Interviewer: How does a nanobody grip a largely helical surface where greasy side chains lie among charged ones? That is the problem posed by this serine/threonine protein kinase from Coriobacteriales, possibly just one domain of it.

The target: MPSTSIVKLSVPAEARFARAVRMTASNLAVCCDMSVDDVEDVRMAAEEGFVYACATRPATCDIVFGLAPDGMTADFSLGDEDPDEATDPSGEPQPIDLVEVLLGAVCDDFSISEDGRTLHLSKRMDVKNA

The starting nanobody: QVQLVESGGGLVQAGGSLRLSCAASGRTFSIDNVGWFRQAPGKEREIVGAIYLSTGRAYYADSVRGRVTISRDYAQNTVYLQMNSLKPEDTAVYYCAAGDLSILAFYYFPPEFEYWGQGTQVTVSS

In silico complex, binder last:
């Protein structure tokens, strides 16, 4: 039976640790036997997701990667701050639209949980072995 | 350390085109993305667009979407901003910035994490 593996990473919620996050995500995508293009998409999505999580100001960013035969997921713990609320006094285009554009270009699904505490990303791949 | 130098600014008539260049030197292998910003007199600096150097994927602000293109010449360590259909409101000093952080980092975590150029003036006349 195919198995799902879980890899947990906890780093300080500081943007300078983005390199550790993207390298971990890239290496895990290679473990899933993803194509070169899909590995780059996972790297970009993980990095952008981590930077967004840092902007919500948690003390640490706890990241849970799910590795399965049909793809990869990443869940980022978010802090209590909405980084876009403080910057929208006038109804102009907001950073949340930027997040949607960027993540939509590199992953298959992205969502923020109803309680605002988790950012979920997913990237599918063709099932190669059964 | 990375040094960025913008060039290609100048005076252009409305409706015209201009290509800006951002040449990088130094430890350029330490940067993953380049962003273009502009600052008009009396206004705050705003993002124009950005590019991931590894894939060539680019993002553009709504205010310029459809009128600009960001491209790279990896061999020359240079990123370009092609601007078409220029309007007087595009008048500004244009800056490039680079770093090893995400595109969102240019927005949420301003400049202390990134290298900046000196800027090049673009003036669009009626």
């Amino acid at each position: 039976m195919p198995s799902t593996s879980i890899v947990k990473l906890s780093v300080p919620a500081e943007a300078r640790f983005a390199r550790a996050v993207r390298m971990t995500a890239s290496n895990l995508a290679v473990c899933c036997d993803m194509s070169v293009d899909d590995v780059e998409d996972v790297r970009m999505a993980a990095e952008e997701g981590f930077v967004y999580a840092c902007a919500t100001r948690p003390a640490t960013c706890d990241i849970v990667f799910g590795l399965a035969p049909d793809g990869m997921t990443a869940d980022f713990s978010l802090g209590d701050e909405d980084p876009d609320e403080a910057t929208d006094p006038s109804g102009e285009p907001q950073p949340i639209d930027l997040v949607e554009v960027l993540l939509g270009a590199v992953c298959d699904d992205f969502s923020i949980s109803e309680d605002g505490r988790t950012l979920h990303l997913s990237k599918r791949m063709d099932v190669k072995n059964a | 350390q990375v040094q960025l130098v913008e060039s290609g600014g100048g005076l252009v008539q409305a409706g015209g085109s201009l290509r800006l260049s951002c040449a990088a030197s130094g430890r350029t292998f330490s940067i993953d993305n380049v962003g273009w910003f502009r600052q008009a007199p009396g206004k705050e600096r705003e993002i124009v667009g950005a590019i991931y150097l590894s894939t060539g994927r680019a993002y553009y602000a709504d205010s310029v979407r459809g009128r600009v293109t960001i491209s790279r010449d990896y061999a020359q360590n240079t990123v370009y901003l092609q601007m078409n259909s220029l309007k007087p409101e595009d008048t500004a000093v244009y800056y490039c910035a680079a770093g090893d952080l995400s595109i969102l980092a240019f927005y949420y975590f301003p400049p202390e994490f990134e290298y900046w150029g000196q800027g090049t003036q673009v003036t669009v006349s009626s």

Designer: It has to cover nonpolar patches without stranding charges. All structures and binding outcomes here are computed predictions, not measurements. Numbering runs sequentially along each chain, without an antibody scheme.

Interviewer: The binder's Phe109, in CDR3, rests against the target's Ala15, Val51, Cys54 and Ala55. Would you expect F109I to destabilise the complex?

Designer: Yes, it is likely destabilised. The mutant has no reliable modelled position. Isoleucine probably cannot cover those small residues as a broad ring does.

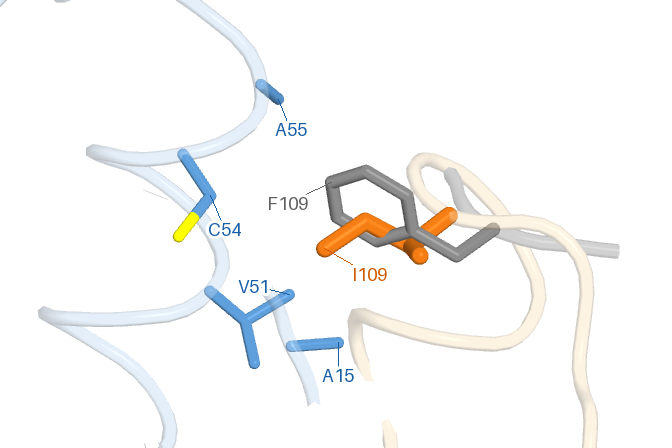
Close-up of F109I, with the old side chain gray, the new one orange, and the target's Ala15, Val51, Cys54 and Ala55 blue. Dashes in these pictures mark polar contacts in a single prediction; the discussion ignores those that don't recur across predictions.

Interviewer: In CDR3, Asp100 forms a salt bridge with target Arg19 and a backbone hydrogen bond with Arg22. Tyr108 touches target Tyr52, Ala55, Pro83 and Pro95 and hydrogen-bonds to Asp84. What is predicted for D100Q/Y108S?

Designer: Decline, and a steep one. No dependable arrangement emerges. Losing either the charge or the ring could be responsible.

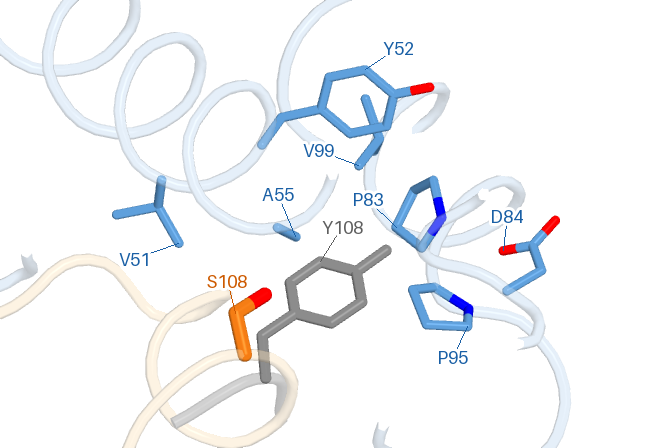
Y108S beside the target's Tyr52, Ala55, Pro83 and Asp84.

Interviewer: Ser54, in CDR2, grazes target Glu40. Does S54R/Y108R, which also replaces that tyrosine, weaken the interaction?

Designer: Yes, the predicted interaction weakens, and its geometry is uncertain. Arginine may suit the tyrosine's mostly nonpolar surroundings poorly, though either edit could contribute.

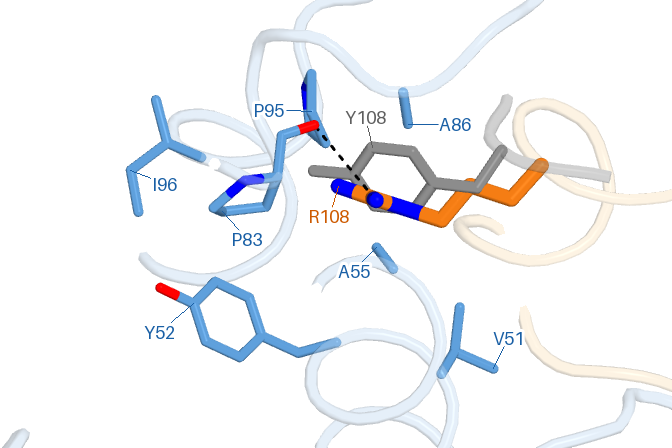
Y108R near the target's Tyr52, Ala55, Pro83 and Pro95.

Interviewer: Asp32, in CDR1, pairs with target Arg22 and Arg43. Leu104, in CDR3, nestles among target Glu48, Val51, Leu98, Val99 and Leu102, its backbone bonding to Glu48. Could D32I/L104N tighten the hold?

Designer: No, a looser hold is expected, with no trustworthy placement. Polar asparagine in a greasy pocket is a plausible cause, but the salt bridges go too.

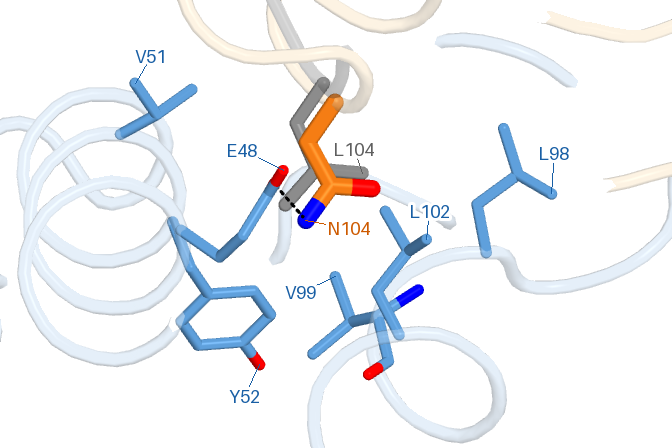
L104N among the target's Val51, Leu98, Val99 and Leu102.

Interviewer: The binder's Leu101 only brushes target Glu47, while Tyr108 lies against target Tyr52 and its neighbours. Would you expect L101K/Y108I to destabilise the complex?

Designer: Yes, probably severely. The binder cannot be placed with confidence. Isoleucine lacks tyrosine's reach and hydroxyl, although the lysine's share is unknown.

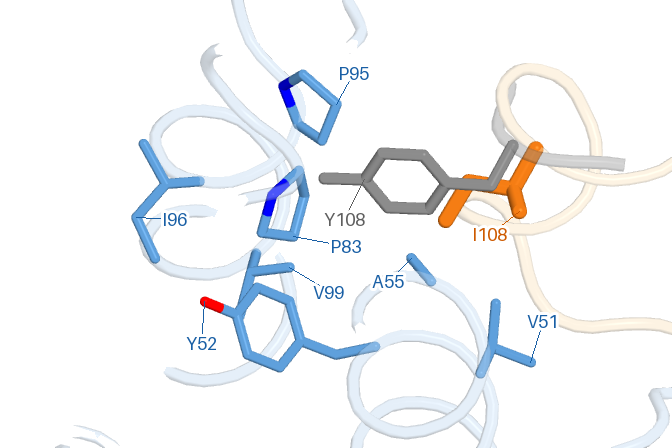
Y108I with the target's Tyr52, Ala55, Pro83 and Pro95.

Interviewer: Asp32 still has its salt bridges to the target's arginines, and the binder's Phe113 makes no lasting target contact. A verdict on D32Y/F113I?

Designer: Improvement, predicted to be large, so this becomes the working design. Tyr32 leans on target Arg22, while Ile113 stays off the interface. Binder Ala105 gains target Val51, and Phe109 loses target Ala15. A ring against arginine may help, or Ile113 may reshape CDR3; I cannot separate them.

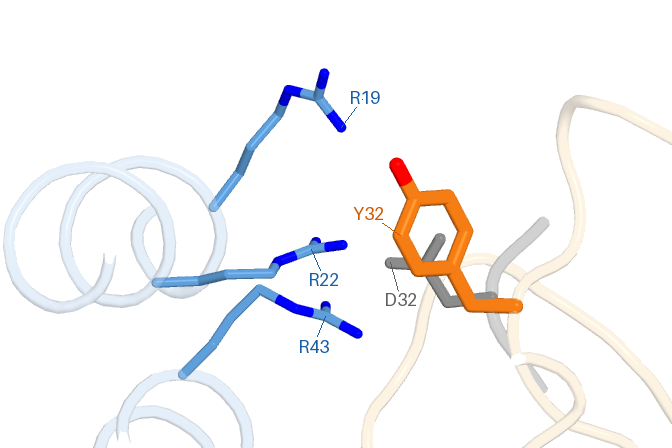
D32Y beside the target's Arg19, Arg22 and Arg43.

Interviewer: The binder's Ile103 touches target Leu102, and Leu104 fills the greasy pocket. Both backbones bond to target Glu48. Does I103H/L104I weaken the interaction?

Designer: Yes, greatly, in a prediction that yields no credible pose. Histidine's polarity or isoleucine's branching near the backbone might disturb this closely fitted stretch.

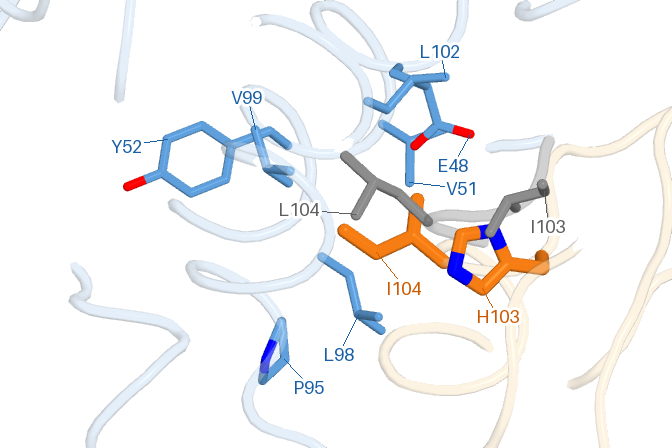
I103H/L104I near the target's Glu48, Val51, Leu98 and Leu102.

Interviewer: Tyr32 meets target Arg22, and Tyr59, in CDR2, now covers target Val101, Leu102 and Ala105. Could Y32V/Y59P give a tighter hold?

Designer: No, the modelled hold stays similar, and the working design stands. Val32 loses steady contact and Pro59 keeps only Leu102. Binder Tyr52 and Arg57 pick up target Leu102 and Ala105 respectively, perhaps compensating. Neither replaced ring seems indispensable.

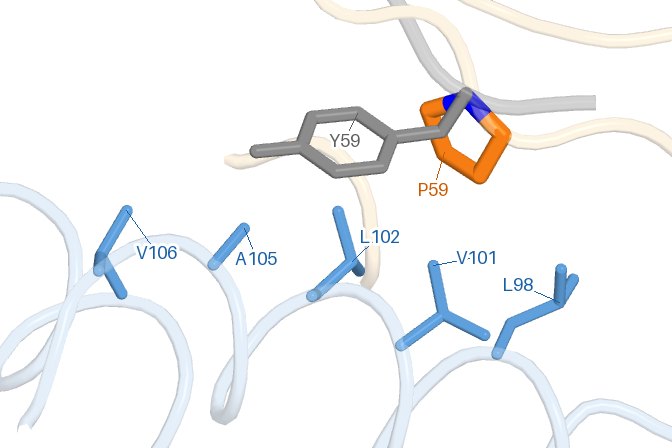
Y59P facing the target's Val101, Leu102 and Ala105.

Interviewer: Asp100 now bridges to target Arg19 and Arg22. The binder's Ser102 sits against target Glu47 and Glu48, hydrogen-bonding to the latter. Would you expect D100N/S102Y to destabilise the complex?

Designer: Yes, it is likely much less stable. Asn100 has only a backbone bond to Arg22. Tyr102 spreads over target Arg22, Met44, Glu47 and Glu48, with a backbone bond to Glu47. Wider contact apparently cannot replace the lost salt bridges and serine bond.

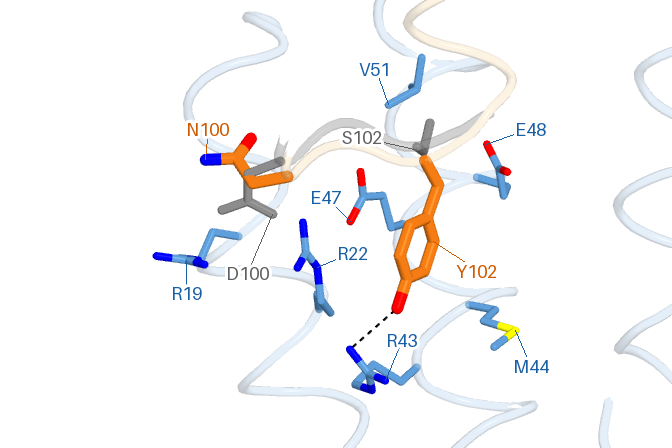
D100N/S102Y with the target's Arg19, Arg22, Glu47 and Glu48.

Interviewer: Back to Leu104, between target Val51, Leu98, Val99 and Leu102. How would you sum up L104H alone?

Designer: A sharp predicted decline. His104 retains those neighbours, reaches target Tyr52 and adds hydrogen bonding to Glu48, while binder Ala105 loses target Val51. Burying a polar ring presumably costs more than the bonds repay.

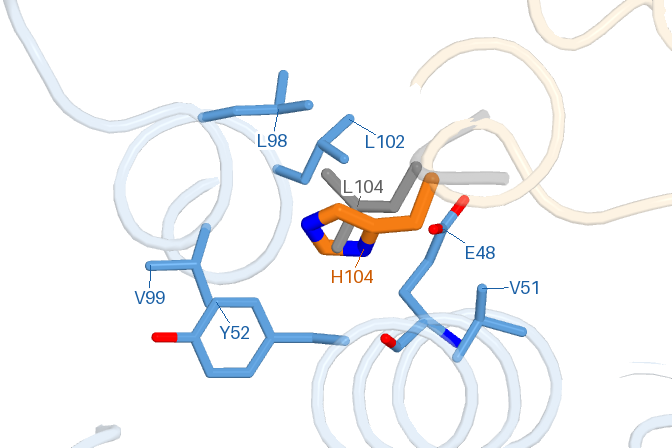
L104H among the target's Glu48, Val51, Tyr52 and Leu102.

Interviewer: Tyr107, in CDR3, touches target Pro95. Does Y107F weaken the interaction?

Designer: No, it is predicted to tighten, and the working design takes this edit too. Phe107 lies against target Leu98. Framework Arg65 gains target Ile96, and Leu104 gains target Tyr52. Without its hydroxyl, the ring probably settles more easily on nonpolar surface.

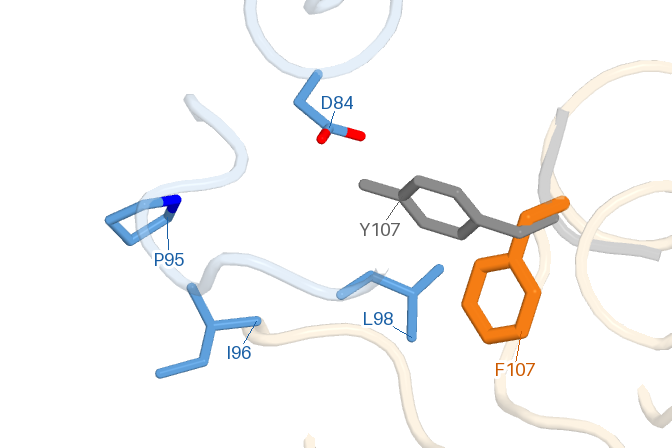
Y107F near the target's Pro95, Ile96 and Leu98.

Interviewer: Binder Leu101 skims target Glu47, and Ser102 bonds to target Glu48. Could L101I/S102G tighten the hold?

Designer: No, the computed hold is similar, so neither edit is kept. Ile101 and binder Glu112 reach target Ala15, and the Gly102 backbone bonds to Glu47. These may offset the missing hydroxyl.

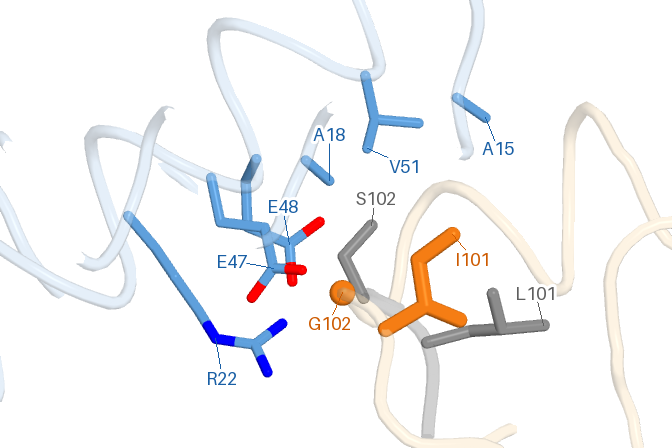
L101I/S102G beside the target's Ala15, Glu47 and Glu48.

Interviewer: The binder's Tyr52 touches target Met44 and bonds to Glu48, while Asp100 pairs with target Arg22. Would you expect Y52V/D100Y to destabilise the complex?

Designer: Yes, it likely does. Val52 hardly reaches Met44, and Tyr100 rests on Arg22 with a backbone bond but no salt bridge. Either lost polar interaction could explain it.

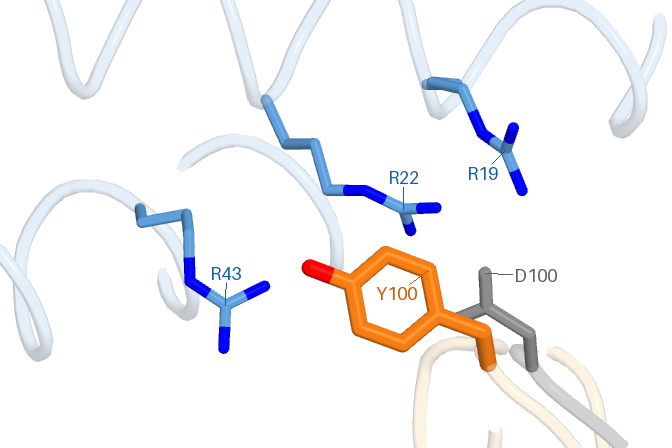
D100Y near the target's Arg19, Arg22 and Arg43.

Interviewer: Ser102 bonds to target Glu48. Tyr108 covers target Tyr52, Ala55 and Pro83 and bonds to Asp84. Your word for S102G/Y108R?

Designer: Decline, a large one by prediction. Gly102 scarcely meets the target's glutamates. Arg108 contacts Pro83 and forms a salt bridge with Asp84, but leaves Tyr52 and Ala55. Phe109 also loses target Cys54. Glycine was tolerated earlier, so I suspect the arginine.

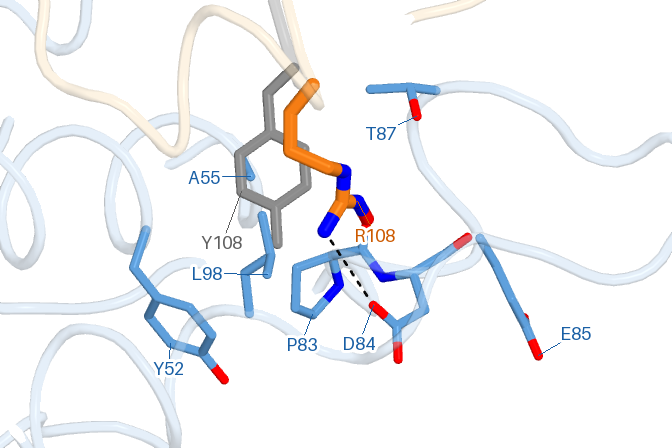
Y108R with the target's Tyr52, Ala55, Pro83 and Asp84.

Interviewer: In CDR2, Ser54 is just within reach of target Glu40, and Arg57 bonds to the backbone of target Ala105. Does S54Q/R57Q weaken the interaction?

Designer: No, the modelled interaction is essentially unaffected, and the working design stays. Gln54 brushes target Glu40 and Arg43, and Gln57 has no persistent partner. These positions appear peripheral.

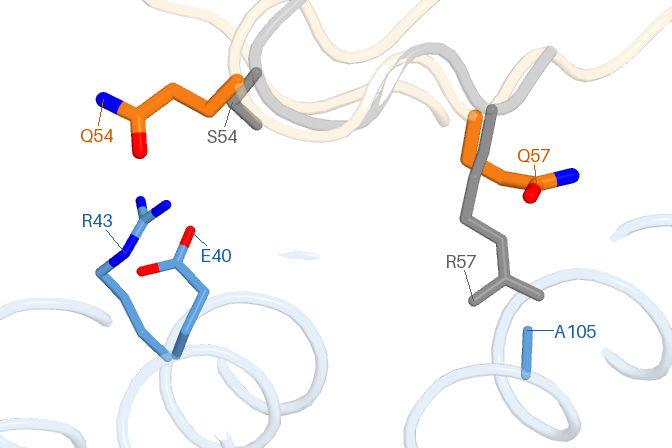
S54Q/R57Q near the target's Glu40, Arg43 and Ala105.

Interviewer: Ser102 is tucked against target Glu47 and Glu48. Could S102R give a tighter hold?

Designer: No, a far looser one is predicted, without a convincing pose. The charges are complementary, but room may be short, which would fit the results with tyrosine and glycine.

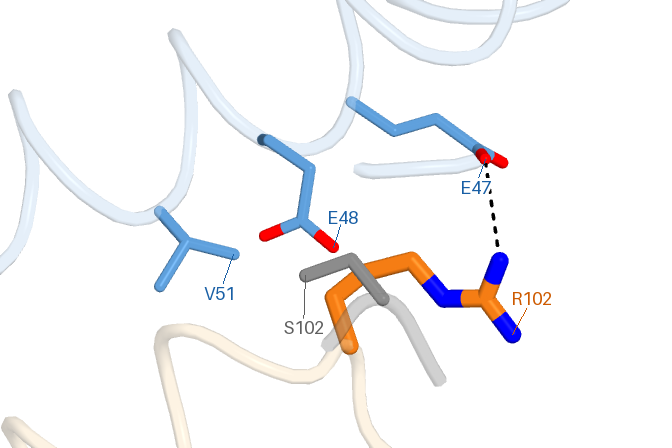
S102R beside the target's Glu47, Glu48 and Val51.

Interviewer: Would you expect Y108R alone, replacing the ring over target Tyr52, Ala55 and Pro83 and its bond to Asp84, to destabilise the complex?

Designer: Yes, the expected loss is large. Arg108 only bonds to the Pro83 backbone. Leu104 loses target Glu48 and Leu98 packing, and Arg65 loses target Ile96. The tyrosine seems to steady the wider interface.

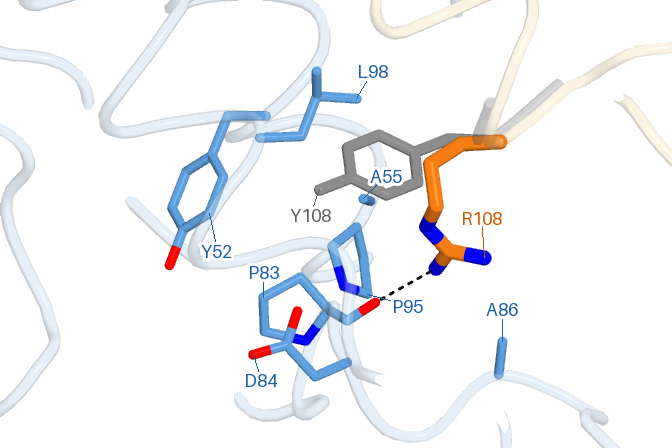
Y108R near the target's Tyr52, Pro83, Asp84 and Leu98.

Interviewer: Which design comes out best?

Designer: The one carrying D32Y/F113I/Y107F, with a confidently modelled interface and far better predicted binding than the start.

Its sequence: QVQLVESGGGLVQAGGSLRLSCAASGRTFSIYNVGWFRQAPGKEREIVGAIYLSTGRAYYADSVRGRVTISRDYAQNTVYLQMNSLKPEDTAVYYCAAGDLSILAFFYFPPEIEYWGQGTQVTVSS

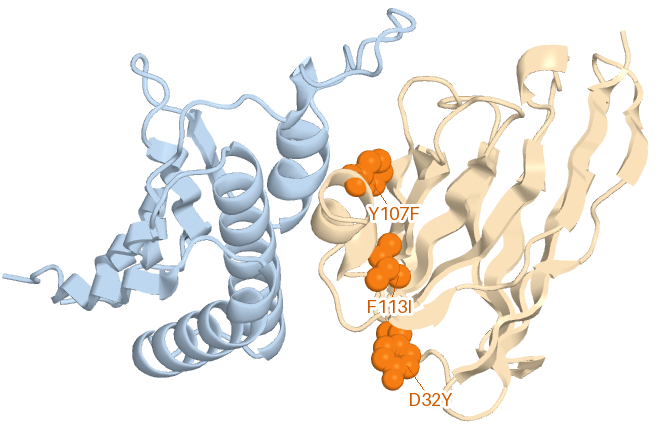
The whole final complex, with the target pale blue, the binder pale orange, and side chains that differ from the start as orange spheres.

Interviewer: What does this target want from a binder?

Designer: The predictions favor a CDR3 that covers its nonpolar surface: leucine at binder position 104 among target Val51, Leu98 and Leu102, phenylalanine at 107 against Leu98, tyrosine at 108 spanning Tyr52 to Asp84, and phenylalanine at 109 over Cys54 and Ala55. They favor a small residue at binder position 102, and backbone bonds from 103 and 104 to target Glu48.

Binder Asp100 facing target Arg22, and binder Tyr52 bonding to target Glu48, also look worth keeping, as does the Tyr32 and Ile113 pair, though that evidence comes from combined edits. The predictions argue against polar side chains at 104, bulk at 102, and giving up the rings at 108 or 109, even when a replacement offers a new hydrogen bond or salt bridge.